Engineer: A tyrosine on one strand of our target, an exotoxin from a Buttiauxella species, is touched by both CDR2 and CDR3 of the starting nanobody.

The target sequence is: MSLCKSHLHALFYFFSFSACATTKYIDMNLYGVLIAPPVCTIPGNSIIYVDLGDKILNSRINGLNYLTDFSIPLSCTGSPAGVNMSINGTEASFGNKVLKASKDGLGVRFIRNGASQPINSWFAVDYRQSVALQVAPVREAGSVISGGYFNATATVTLQLP

The starting nanobody is: QVQLQESGGGLVQAGGSLTLSCAVSGLASSIILVGWFRQAPGKEREFVAAIIVRPGKTYYTDSVKGRFTISRDNAKNTVFLQMNSLKPEDTAVYYCAATGSKVLFGMDSEGMYSYWGQGTQVTVSS

Analyst: That is target Y49. Numbering runs sequentially along each chain, with no antibody scheme, and residues are the nanobody's unless I call them the target's. Every structure and effect on binding here is computed, not measured.

Engineer: In CDR3, F105 rests against target I48, I72 and P73. With F105V, is binding tightened or loosened?

Analyst: Tightened, by the look of the prediction. Valine keeps target I48 and I72 and trades P73 for F70, while the nanobody's G106 gains a backbone hydrogen bond with target I47. The smaller side chain may let the backbones draw together. This becomes the parent sequence, our best so far.

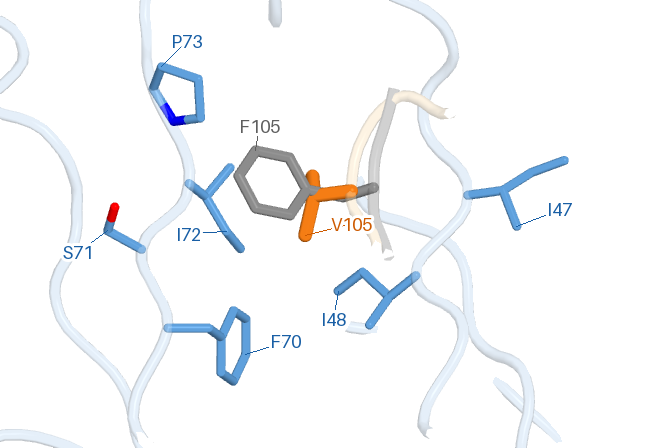
F105V near target I48, F70 and I72, with the old side chain gray, the new one orange and target residues blue. Here and below, any dashes link polar atoms that lie close in one sampled model; the text follows the consensus of the predictions, so the two can differ.

Engineer: P55 in CDR2 grazes target Y49 and N151, and G106 has that backbone bond. How is binding affected by P55E with G106R?

Analyst: Negatively, in the model, so the parent sequence stays. E55 touches target Y49, and R106 meets target P73 but gives up the bond to target I47. R54 also loses its hydrogen bond to target Y49. Disturbed backbone bonding is a plausible cause, though either mutation could be responsible.

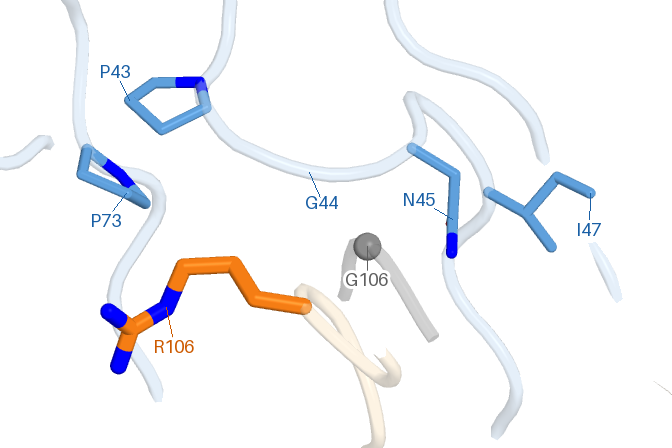
G106R near target P43, N45, I47 and P73.

Engineer: V103 in CDR3 sits against target V50, T68 and F70. Suppose someone swaps in V103I. Is that an upgrade?

Analyst: No, the prediction is more of a wash, and valine stays. Isoleucine touches the same residues, and Y59 picks up target I47. The patch seems to accept an extra carbon without rewarding it.

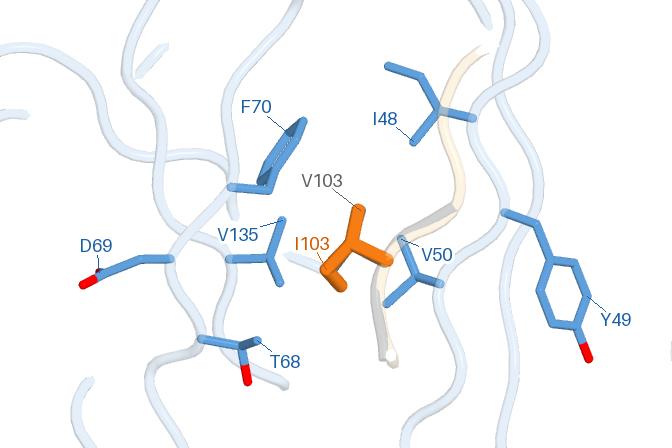
V103I beside target V50, T68 and F70.

Engineer: D108 in CDR3 lies against target G44 and N45, hydrogen bonding to the latter's backbone. Assess whether D108I damages binding.

Analyst: It does; predicted binding suffers badly, and the design is dropped. The model cannot place it reliably, so its contacts are unknown. Isoleucine's side chain cannot make that hydrogen bond, which may matter in this sequence.

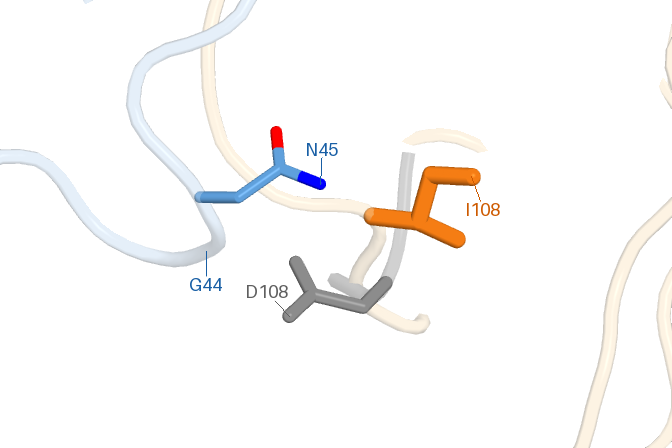
D108I laid onto the earlier pose, beside target G44 and N45.

Engineer: In CDR2, R54 has a backbone hydrogen bond to target Y49 and touches target Y149, while P55 only brushes the surface. Would R54I with P55V bind weaker than the parent sequence, or stronger?

Analyst: Stronger, the model suggests, and both carry forward. The hydrogen bond goes, but I54 and V55 both lean on target Y149. Nonpolar cover for that ring may explain the gain, though neither mutation can be credited alone.

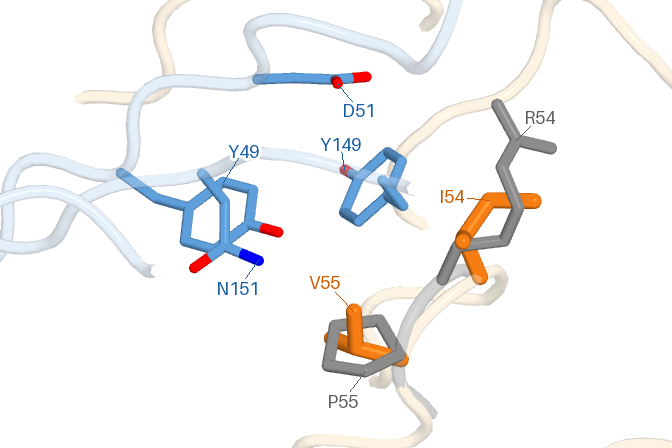
R54I and P55V near target Y49, D51, Y149 and N151.

Engineer: V34 in CDR1 has no lasting contact with the target. Would you keep V34A or drop it?

Analyst: Either way; computed binding doesn't shift. Alanine stays off the target too, which probably explains it. The parent sequence retains valine.

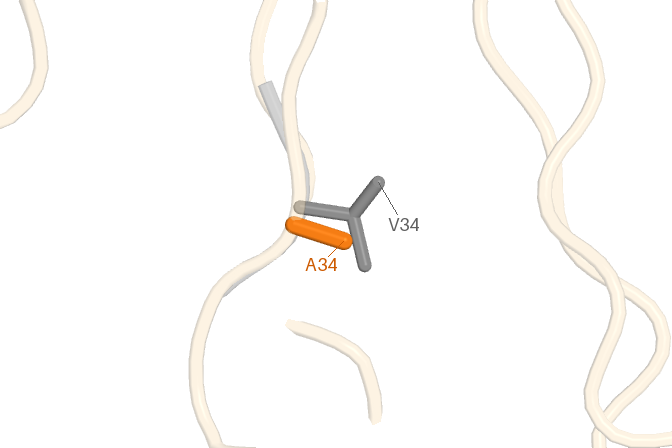
V34A, with no target residue close enough to draw.

Engineer: K102 in CDR3 touches target D51 and pairs with its backbone. Does K102R tighten binding or loosen it?

Analyst: Seemingly neither, as modelled, so lysine stays. Arginine preserves the pairing and adds hydrogen bonds to the backbone of target D51 and L52. Those may merely replace bonds to water.

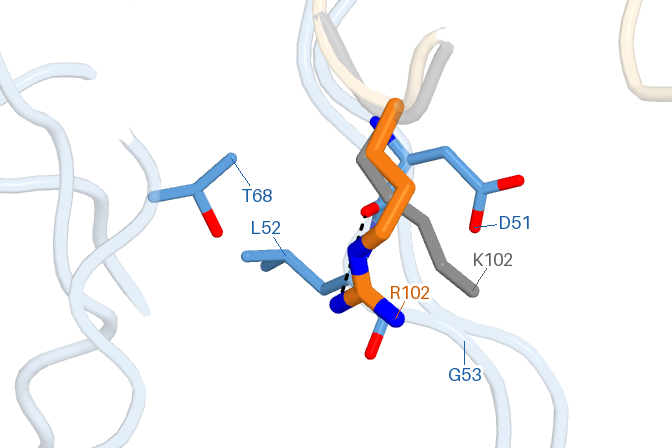
K102R near target D51, L52, G53 and T68.

Engineer: Y59 in CDR2 rests on target I47. How is binding affected by Y59T?

Analyst: It isn't, really, in the prediction. Threonine loses that contact, and M107 lets go of target N45 and I47, so those contacts appear dispensable here. The parent sequence is unchanged.

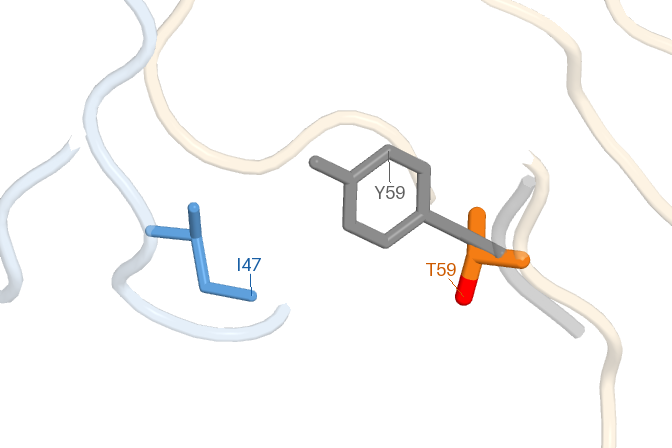
Y59T beside target I47.

Engineer: V55 touches target Y149. M107 in CDR3 covers target I47 and Y49, with a backbone hydrogen bond to target N45. Would V55F plus M107H be an upgrade?

Analyst: No, a large predicted downgrade, and the design is discarded. F55 reaches target Y149 and N151, and V105 gains target I48, but H107 touches only target N45. A polar ring may cover that hydrophobic strand less well than flexible methionine, although the bulk of F55 could also be to blame.

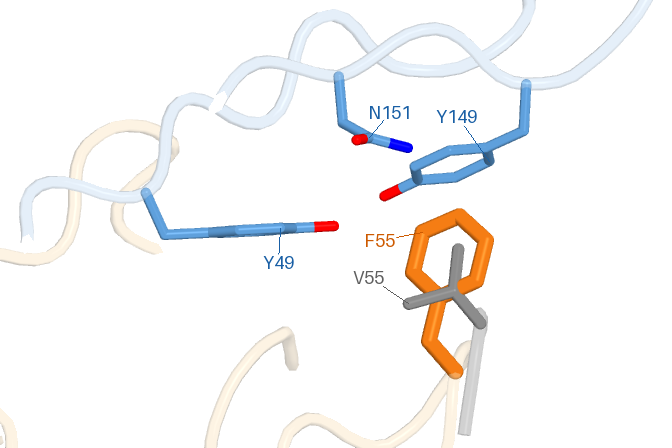
V55F near target Y49, Y149 and N151.

Engineer: K102 pairs with target D51, and V105 nestles against target F70 and I72. Assess whether K102Y with V105M damages binding.

Analyst: It does; modelled binding suffers severely, and neither is kept. No dependable pose emerges. Methionine may be too long where valine fits, but I cannot separate that from putting tyrosine beside an aspartate in place of lysine.

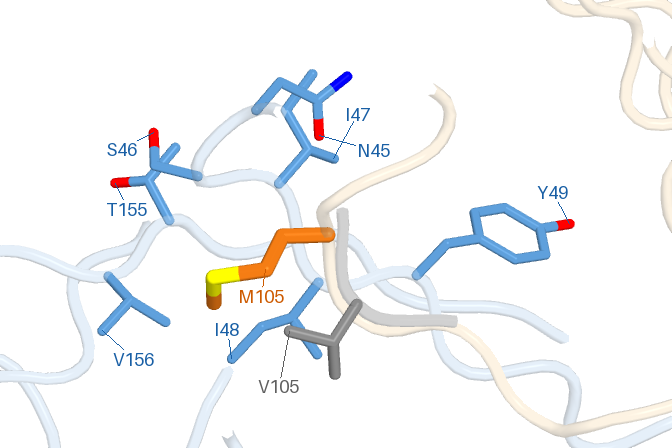
V105M laid onto the earlier pose, near target S46, I47, I48 and Y49.

Engineer: L104 in CDR3 lies on target Y49 and pairs with its backbone. Would L104Y bind weaker or stronger than the parent sequence?

Analyst: Much weaker, the model says, so leucine stays. Tyrosine keeps both interactions, but its neighbours rearrange. M107 loses target N45 and I47, while G106 bonds to target N45, Y59 meets target Y49 and V105 meets target I48. The larger ring may crowd the loop. Y59T costs M107 the same contacts harmlessly, so those losses alone don't explain it.

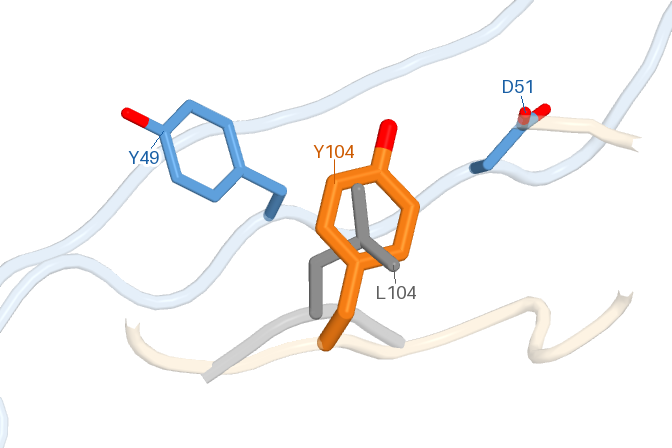
L104Y beside target Y49 and D51.

Engineer: K57 in CDR2 makes no consistent target contact, and D108 still touches target G44 and bonds to target N45. Would you keep K57T with D108K or drop it?

Analyst: Keep it; predicted binding improves, giving a new parent sequence. T57 stays off the target, K108 lies on target G44 and N45 without the hydrogen bond, and V105 gains target I48. So that bond is not essential. Lysine may suit this loop by offering a carbon chain with a water-friendly tip, but T57 could contribute indirectly.

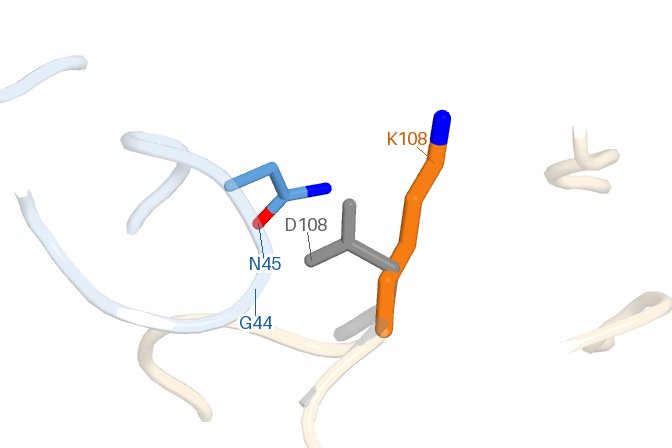
D108K beside target G44 and N45.

Engineer: In CDR2, I52 touches target Y49 and I54 touches target Y149. With I52M and I54T, is binding tightened or loosened?

Analyst: Greatly loosened, going by the prediction, so both are dropped. The pose shifts: M52 lands on target I47 and T54 hydrogen bonds to target N45. Y59 leaves target I47, and K102 loses its packing and a salt bridge with target D51. I infer that contact with the tyrosines helps hold the nanobody in register.

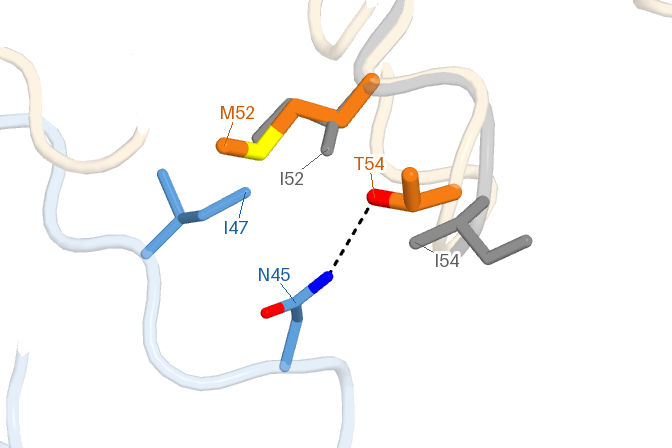
I54T and I52M near target N45 and I47, with the old binder laid onto the new pose.

Engineer: V105 now sits among target I48, F70 and I72. How is binding affected by V105L?

Analyst: Negatively, as computed, and valine stays. Leucine touches target I42, S46 and I72, and G106 switches its backbone pairing from target I47 to N45. V55 gains target Y49, but M107 loses target I47 and S109 loses target P43. As with phenylalanine, a side chain larger than valine seems to hinder the neighbouring glycine's bond to target I47.

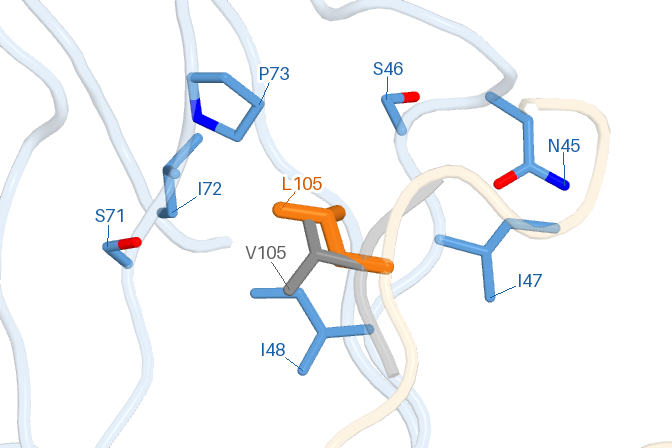
V105L near target S46, I47, I48 and I72.

Engineer: K108 lies on target G44 and N45, and its CDR3 neighbour S109 on target P43. Suppose someone swaps in K108I and S109R. An upgrade?

Analyst: No, a predicted wash, and the parent sequence stands. I108 keeps lysine's contacts, while R109 spreads over target P43, G44 and P73. Isoleucine at 108 is thus tolerated here, unlike earlier. Arginine or the intervening mutations may compensate; the contacts don't settle which.

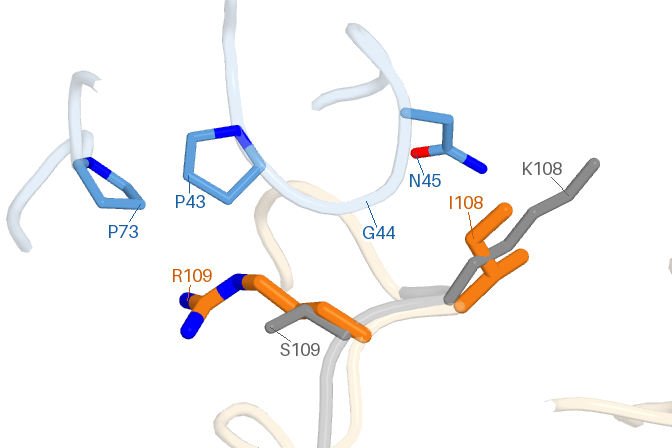
S109R and K108I near target P43, G44, N45 and P73.

Engineer: I54 leans on target Y149. Assess whether I54K damages binding.

Analyst: It doesn't; predicted binding improves, and lysine carries forward. K54 touches the same tyrosine, so the contacts don't explain the gain. Its charge might favor the aromatic ring or nearby target D51, but that is conjecture, and arginine has not been compared in this sequence.

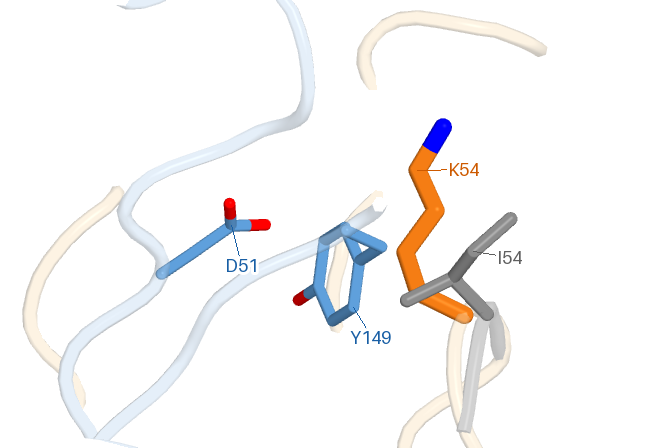
I54K near target D51 and Y149.

Engineer: G106 pairs with the backbone of target I47, and S109 touches target P43. Would G106S with S109D bind weaker or stronger?

Analyst: Weaker, the model expects, so neither is kept. D109 still touches target P43, but S106 bonds to that proline's backbone and abandons target I47. Both replacements of G106 lose this pairing, hinting that glycine's size or flexibility matters, though each comes with another mutation.

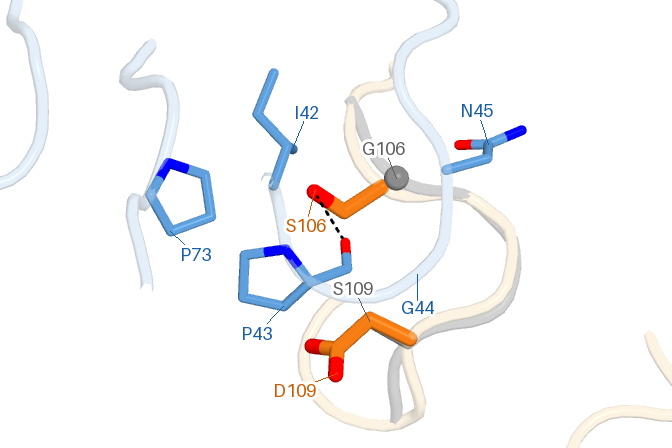
G106S and S109D near target P43, G44, N45 and P73.

Engineer: Which design is best overall?

Analyst: The one carrying R54K, P55V, K57T, F105V and D108K relative to the start. Its predicted binding is far better, and the model is confident of its interface.

Its sequence is: QVQLQESGGGLVQAGGSLTLSCAVSGLASSIILVGWFRQAPGKEREFVAAIIVKVGTTYYTDSVKGRFTISRDNAKNTVFLQMNSLKPEDTAVYYCAATGSKVLVGMKSEGMYSYWGQGTQVTVSS

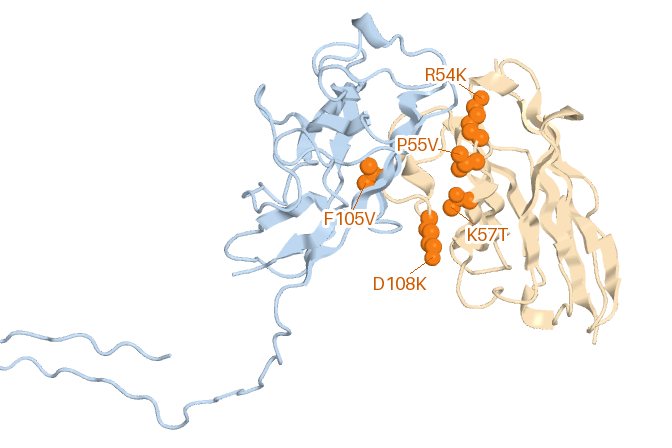
The whole final complex, with the target pale blue, the binder pale orange and side chains that differ from the start as orange spheres.

Engineer: What does this target want from a binder?

Analyst: The predictions favor a CDR3 that runs alongside the target's strand, with K102, L104 and G106 pairing backbone to backbone with target D51, Y49 and I47. Along it, they favor modest hydrophobic side chains: valine or isoleucine at 103, leucine at 104, valine at 105 against target I48, F70 and I72, and probably methionine at 107. Lysine or arginine serves at 102. Lysine works at 108, where isoleucine depends on context.

In CDR2, they favor covering target Y49 and Y149 with I52, V55 and a lysine at 54. They argue against tyrosine at 104 and the larger side chains tried at 105. Less certainly, since the mutations come in pairs, they argue against replacing G106, putting histidine at 107, or pulling CDR2 off the target's tyrosines.